Engineer: The target is a ChrR-like cupin domain-containing protein from Actinomycetes. Its site mixes hydrophobic side chains with histidines and exposed loop backbone, so how does an 81-residue minibinder cover the greasy parts while satisfying the polar ones?

The target sequence is: MGPSAISTGRDDLGKVMVRTAADLAVEPWEDLRGIEGATHKVLWQSGATVLGLIRVEAGRSKPAHTHHGAHHHMLITRGSCVMLGQRVDEGSYVYVPPGVEHAVDDVGPDGVEFFYTYRPVEVGPAADDGQVVAHPV

The starting binder is: SELERVVEIMLSRLAIAFQQGLSLDSALDTFSRYKGLKEVLKEALDEAEEYLYEEFKEDPEVAEEAVEEVKEAIRERLEEV

Structure prediction before any mutation:
Amino acid sequence: MGPSAISTGRDDLGKVMVRTAADLAVEPWEDLRGIEGATHKVLWQSGATVLGLIRVEAGRSKPAHTHHGAHHHMLITRGSCVMLGQRVDEGSYVYVPPGVEHAVDDVGPDGVEFFYTYRPVEVGPAADDGQVVAHPV
Amino acid sequence: SELERVVEIMLSRLAIAFQQGLSLDSALDTFSRYKGLKEVLKEALDEAEEYLYEEFKEDPEVAEEAVEEVKEAIRERLEEV
């Protein structure tokens, strides 16, 4: 086995993590490339699995897009928007399967923030491709 | 076909990683044990430009950056497999 050509990417698997609301409040929001007015924070990442927060400012939108390689789970934590033709607000849960187009539309006057999960689909018979073991597909 | 599906998944993961400022190599590592990896990489390289211009069509400058970075990452991995 060569020197660790182990991915220089983040791998949070197997590590205990607690980030309080106060901790998160001082972390900067990072821009999403290609989407003005949308920002994110990555909370947890291992392989193709990403859990994080997305925020879209009032008066903005996140254009329609499709995730081909992942299940997209969301929980609205603040504000409101329209997703899939329905207004959703704090406490709302949204699931978008792979291949389904969706957008963040008609963002409310307080913006919208939501927790999201990109839960990857398994690719082929080789199961050890960096997916989290606790997420069977 | 399965090849087409896996290529689409690969390009989608690379586009997401690019958009979020995450490592493209880490995204590619998620395919390291896939049996048809070389064929997938070749096809993904051929399709990347069209895919990424569509994905980032609202911002052509970002699309150009994504094409450059994603194709280079695929090319480098293809030389290793």
């Amino acid at each position: 086995m060569g020197p660790s050509a182990i991915s220089t990417g983040r791998d949070d698997l197997g590590k205990v993590m607690v980030r309080t609301a106060a901790d998160l409040a001082v972390e900067p929001w990072e821009d999403l490339r290609g989407i003005e007015g949308a920002t994110h924070k990555v909370l947890w990442q291992s392989g193709a699995t990403v859990l994080g927060l997305i925020r879209v400012e009032a008066g903005r939108s996140k254009p329609a897009h499709t995730h081909h390689g992942a299940h997209h789970h969301m929980l609205i934590t603040r504000g409101s928007c329209v997703m899939l033709g329905q207004r959703v607000d704090e406490g709302s849960y949204v699931y978008v399967p792979p291949g389904v187009e969706h957008a963040v539309d008609d963002v409310g006057p307080d913006g919208v923030e939501f927790f999201y999960t990109y839960r990857p689909v398994e690719v082929g018979p080789a199961a050890d491709d960096g997916q989290v073991v606790a997420h069977p597909v | 076909s399965e090849l087409e599906r896996v290529v689409e998944i690969m390009l989608s993961r690379l586009a997401i990683a690019f958009q979020q400022g995450l490592s493209l190599d880490s995204a590619l590592d998620t395919f390291s044990r896939y049996k048809g990896l070389k064929e997938v990489l070749k096809e993904a390289l051929d399709e990347a430009e069209e895919y990424l211009y569509e994905e980032f069509k609202e911002d052509p400058e970002v699309a150009e950056e994504a094409v450059e970075e994603v194709k280079e990452a695929i090319r480098e991995r293809l030389e290793e497999v």

Analyst: Mainly through its first helix, with help from the second and nearby loops. All structures here, and all gains or losses in binding, are computed rather than measured.

Engineer: Take V6L+E8Y in helix 1. Binder V6 packs on target V123, and E8 packs against and hydrogen-bonds to target H68.

Analyst: The pair is predicted to be harmless but no help, so the starting design remains the incumbent. Both larger residues keep their packing partners. The hydrogen bond disappears, suggesting that it is dispensable.

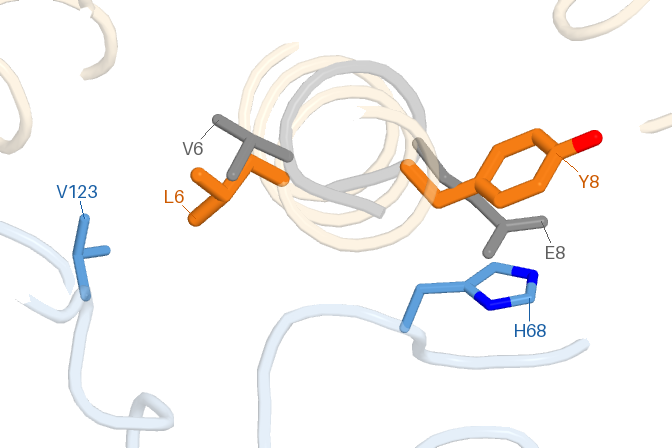
V6L+E8Y beside target V123 and H68, with old side chains gray, new ones orange and target residues blue. Only one of the repeated predictions is pictured each time, with dashes for its possible hydrogen bonds; only those that persist from model to model count as bonds in the text.

Engineer: What about S12N+R33E? Binder S12 touches target H68 and hydrogen-bonds to its backbone; the binder's own R33, in a loop, has no steady contact.

Analyst: The modelled interaction is about the same, and neither mutation is kept. Asparagine preserves serine's contacts, while E33 also finds no partner.

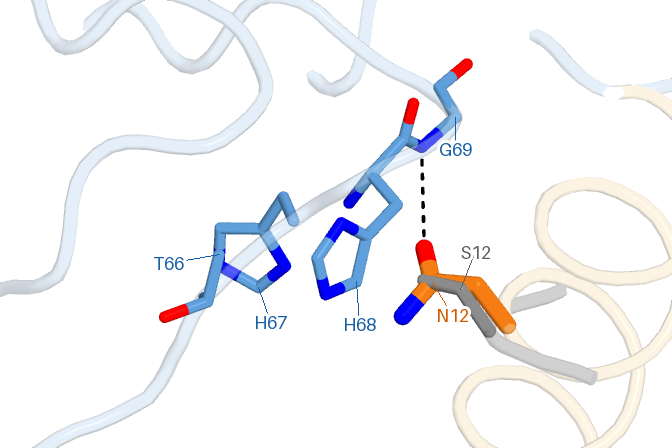
S12N near target H68 and G69.

Engineer: And A27V, in helix 2? The alanine has no consistent target contact.

Analyst: The predicted effect is positive, making this the incumbent. Valine makes no steady contact either, but binder R13 gains a hydrogen bond to target G69's backbone and Q19 reaches target I35, while F18 loses a backbone bond. The extra bulk may act indirectly, by adjusting how the helices sit.

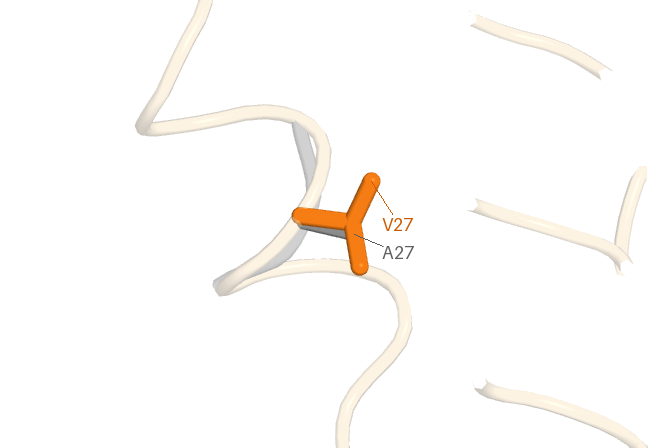
A27V, with no target residue close enough to draw.

Engineer: L22V changes the loop after helix 1, where leucine lies against target V42 and V50.

Analyst: The modelled interaction gets much weaker, so leucine stays. Valine touches target Q45 instead of those two valines. In this setting, the shorter side chain probably gives up useful hydrophobic cover.

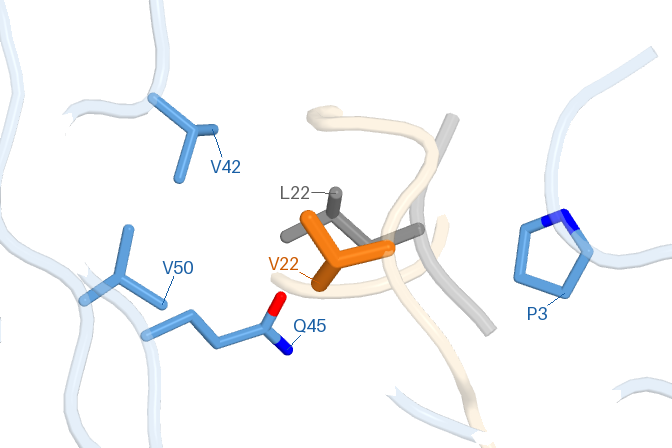
L22V among target V42, Q45 and V50.

Engineer: How does T30S fare? This helix 2 threonine rests on target G47 and A48.

Analyst: It is expected to reduce affinity and is dropped. Serine only grazes A48, so threonine's methyl group likely supplies the fit against these small residues.

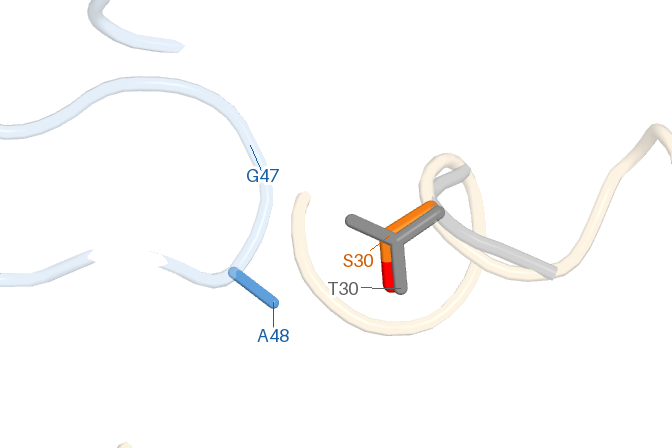
T30S beside target G47 and A48.

Engineer: Consider R13K. The helix 1 arginine packs on target A48 and hydrogen-bonds to the backbones of target G69 and V121.

Analyst: This is predicted to be helpful, and the incumbent now carries A27V+R13K. Lysine keeps the V121 bond and packs on A48, G69 and P120. Binder S12 picks up a bond to G69's backbone, and Q20 packs on target Y116. The charge is unchanged, so a slimmer tip may simply fit better.

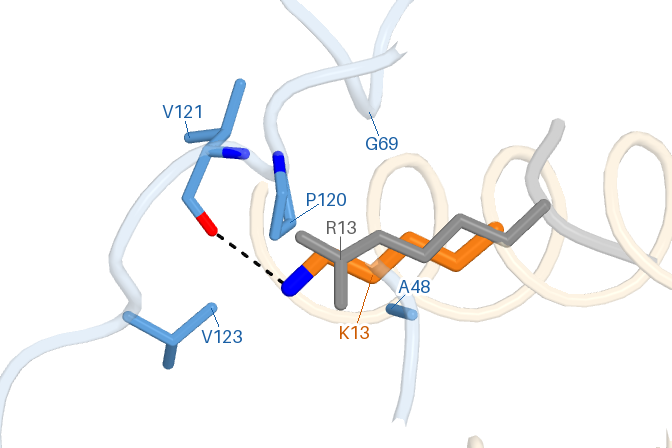
R13K among target A48, G69, P120 and V121.

Engineer: What happens with Q19Y? Binder Q19 touches target L32 and I35 and shares a backbone hydrogen bond with target R33.

Analyst: The predicted effect is negative, and glutamine stays. Tyrosine retains those contacts, adds target K62 and H65, and hydrogen-bonds to K62. The contacts do not explain the loss; more of them need not mean a better fit.

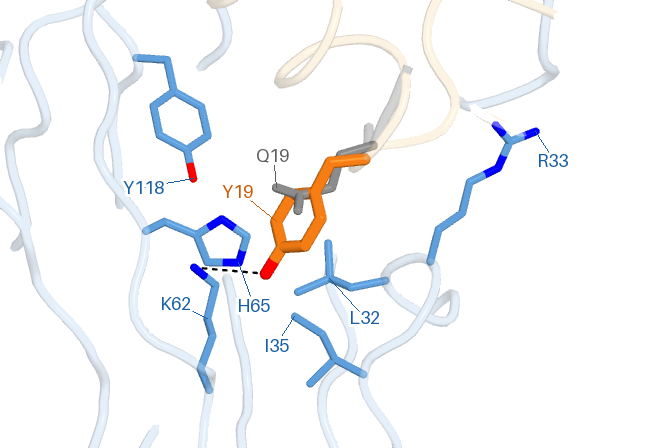
Q19Y near target L32, R33, I35, K62 and H65.

Engineer: Now K13Q+L22V. Binder K13 has the contacts just described, and L22 currently rests on target Q45 and V50.

Analyst: Together they are expected to enhance affinity, and both join A27V in the incumbent. Q13 hydrogen-bonds to the backbones of both G69 and V121, and V22 packs on target V42 and Q45. A neutral amide may suit that backbone, but K13Q is not isolated. L22V alone was predicted to be very harmful in an earlier background, so its effect may depend on its neighbours, or Q13 may outweigh it.

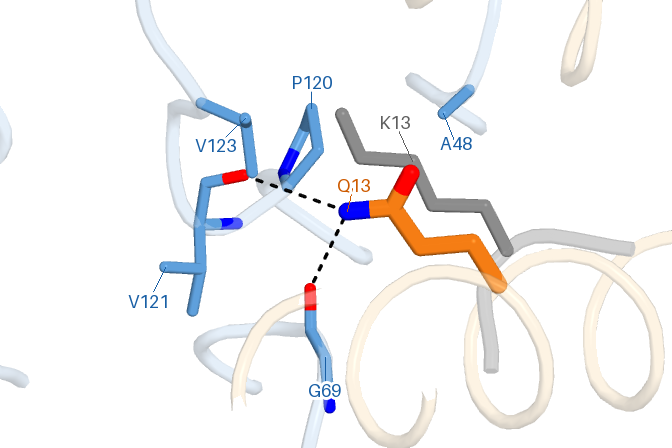
K13Q near target A48, G69 and V121.

Engineer: And I9V in helix 1, where isoleucine lies on target V121 and V123?

Analyst: Predicted binding holds level, and the incumbent stands. Valine keeps both partners and adds target G69, so either branched side chain seems sufficient.

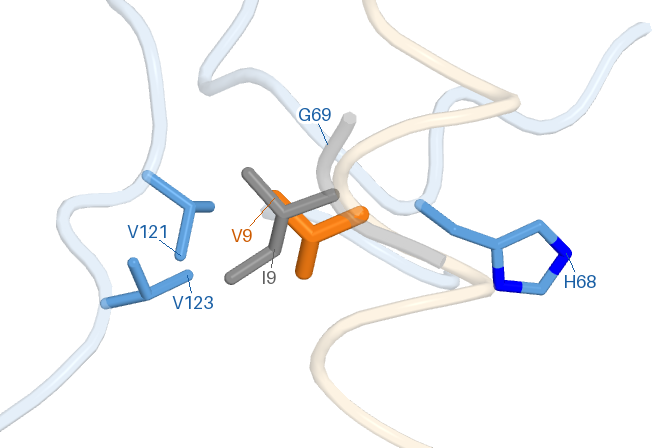
I9V beside target G69, V121 and V123.

Engineer: R33D+K35P alters a binder loop, whose R33 now touches target P125 and whose K35 touches target A126.

Analyst: The predicted effect is neutral, so neither is adopted. Aspartate loses steady contact and proline merely brushes P125, though binder Y34 gains target G124. The original contacts look peripheral.

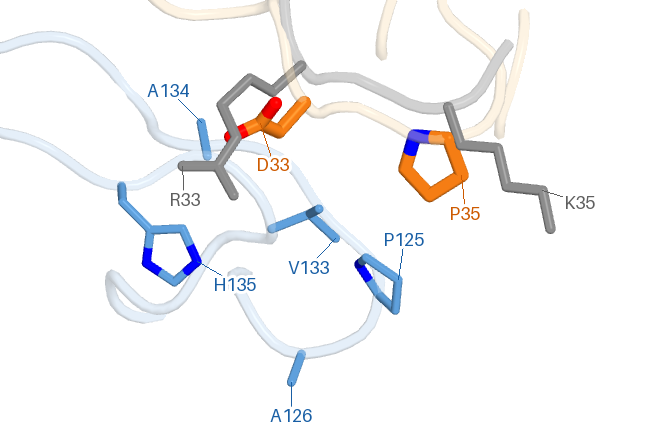
K35P+R33D near target P125 and A126.

Engineer: What of E8L+R33N? Binder E8 packs on target H68, and binder R33 on target P125.

Analyst: The modelled interaction hardly shifts, leaving the incumbent in place. Both replacements keep those partners, apparently without needing a charge.

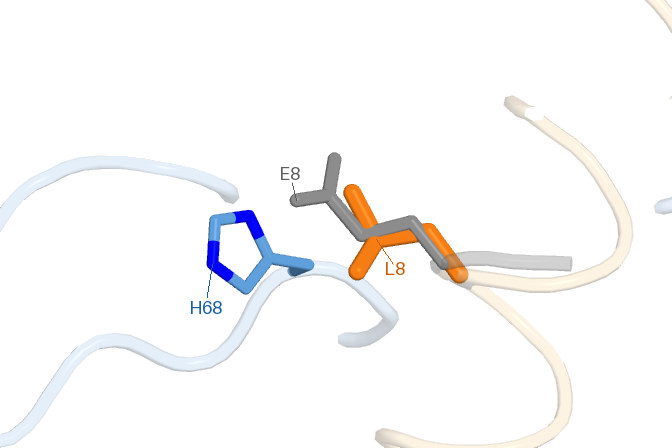
E8L beside target H68.

Engineer: R33A+E58Q changes that same binder arginine and a loop glutamate lying against target P63.

Analyst: This variant is predicted to be harmless, without displacing the incumbent. Alanine scarcely reaches P125, while glutamine, similar in shape to glutamate, still packs on P63.

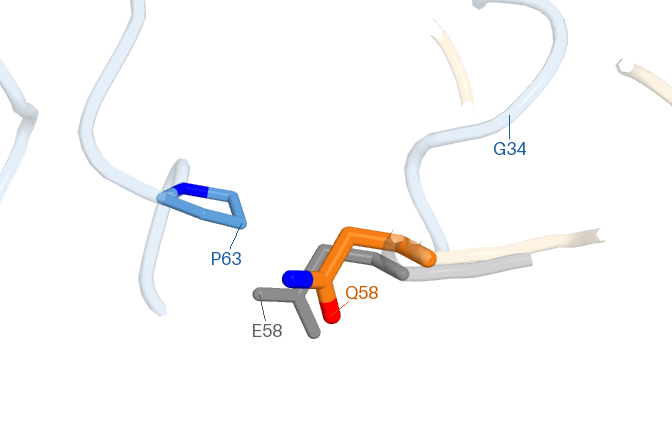
E58Q near target G34 and P63.

Engineer: How about D25Q+F56W? Binder D25, in helix 2, has no steady partner, and F56, in a loop, just brushes target R33.

Analyst: Expected affinity is essentially unchanged, and neither is retained. Q25 stays clear of the target, and tryptophan only skims target R33 and G34, so its larger ring probably buries little.

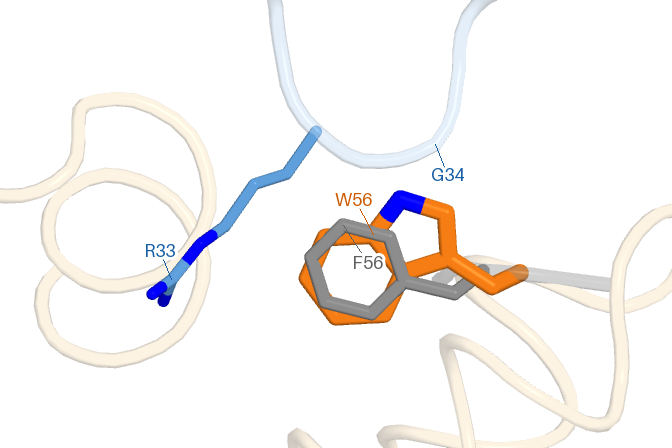
F56W near target R33 and G34.

Engineer: Take Q13V+F18Y. Binder Q13 packs on target A48 and G69 and bonds to the G69 and V121 backbones. F18 packs on target R33 and bonds to it through its own backbone.

Analyst: The pair is predicted to be very harmful and is discarded. Y18 preserves phenylalanine's contacts, whereas V13 loses both hydrogen bonds and touches only G69. That points to position 13, since valine's side chain cannot hydrogen-bond, although neither mutation is isolated.

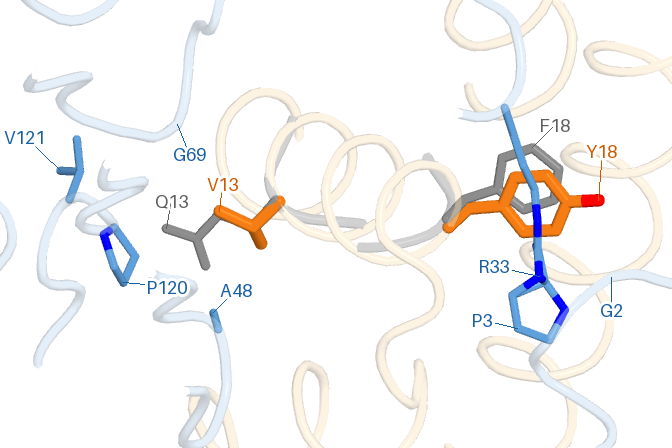
Q13V+F18Y with target R33, A48, G69 and V121.

Engineer: And E55Q in helix 3, where glutamate only grazes target H65 and T66?

Analyst: There is no appreciable predicted effect, so glutamate remains. Glutamine's contacts are similarly faint, and a new hydrogen bond from binder Y51 to target H68 brings no evident benefit.

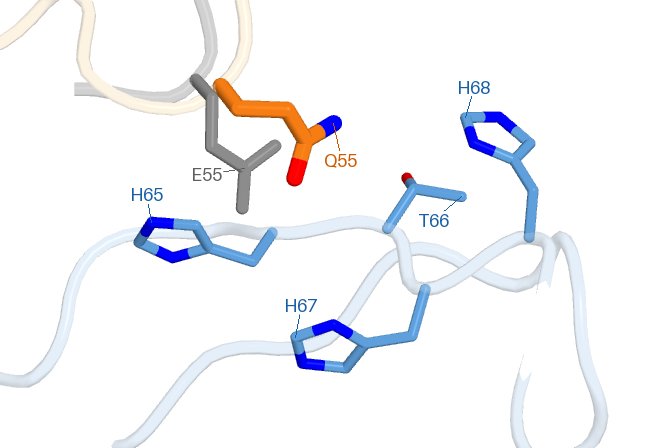
E55Q near target H65, T66 and H68.

Engineer: I16V shortens a helix 1 residue that lies against target H67 and Y118.

Analyst: The modelled interaction gets weaker, and isoleucine is kept. Valine holds Y118 but loses H67, suggesting that the extra carbon is needed to span both rings.

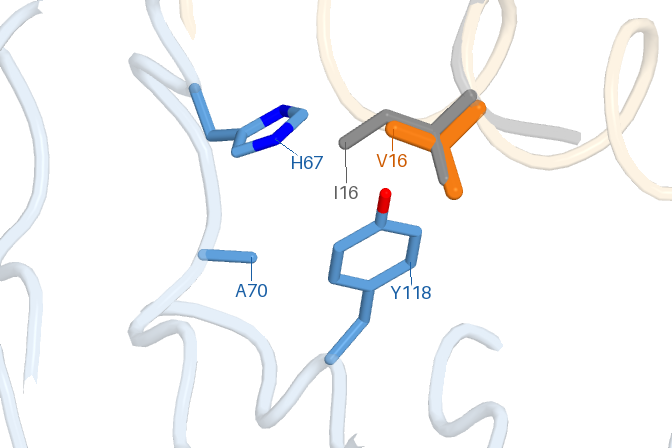
I16V beside target H67 and Y118.

Engineer: What about S12A+F56Y? Binder S12 touches target H68 and hydrogen-bonds to the H68 and G69 backbones, while F56 brushes target R33.

Analyst: This is expected to reduce affinity, so the incumbent stays. Alanine still touches H68 but makes neither bond, and tyrosine packs on target G34. The missing serine hydroxyl is the likelier cause, given that position 56 tolerated tryptophan, but the pairing leaves this uncertain.

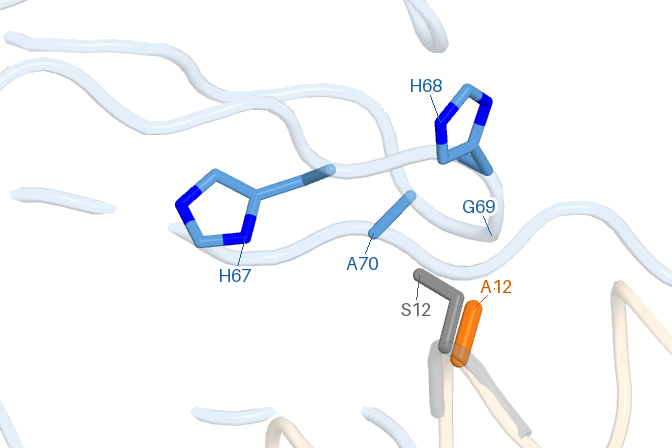
S12A near target H68 and G69.

Engineer: Which design comes out best overall?

Analyst: The one carrying R13Q+L22V+A27V relative to the start. Its modelled interaction is much stronger, and its interface is confidently predicted, with binder V27 now resting on target A48.

Its sequence is: SELERVVEIMLSQLAIAFQQGVSLDSVLDTFSRYKGLKEVLKEALDEAEEYLYEEFKEDPEVAEEAVEEVKEAIRERLEEV

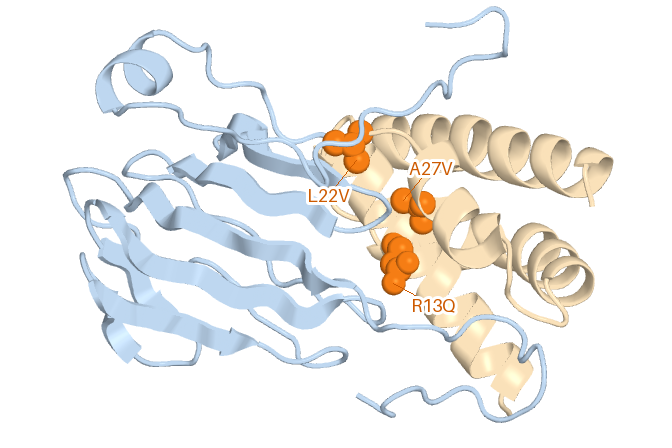
The final complex, with the target pale blue, the binder pale orange and the side chains changed from the start as orange spheres.

Engineer: So what does this target want from a binder?

Analyst: The predictions favor hydrogen-bonding side chains facing its exposed backbone: serine, or asparagine, at binder position 12 by target H68, and glutamine at 13, bridging target G69 and V121. Binder Q20 also bonds to target H40 and Y116, though it is never varied.

Around these, they favor closely fitted packing: isoleucine at 16 across target H67 and Y118, threonine at 30 against target G47, valine at 27, and isoleucine or valine at 9. Valine at 22 is supported only alongside Q13. Binder positions 8, 33, 55 and 58 appear tolerant, with no need for their charges.

They argue against trimming binder positions 16 or 30, placing tyrosine at 19 and, less certainly, putting nonpolar side chains at 12 or 13.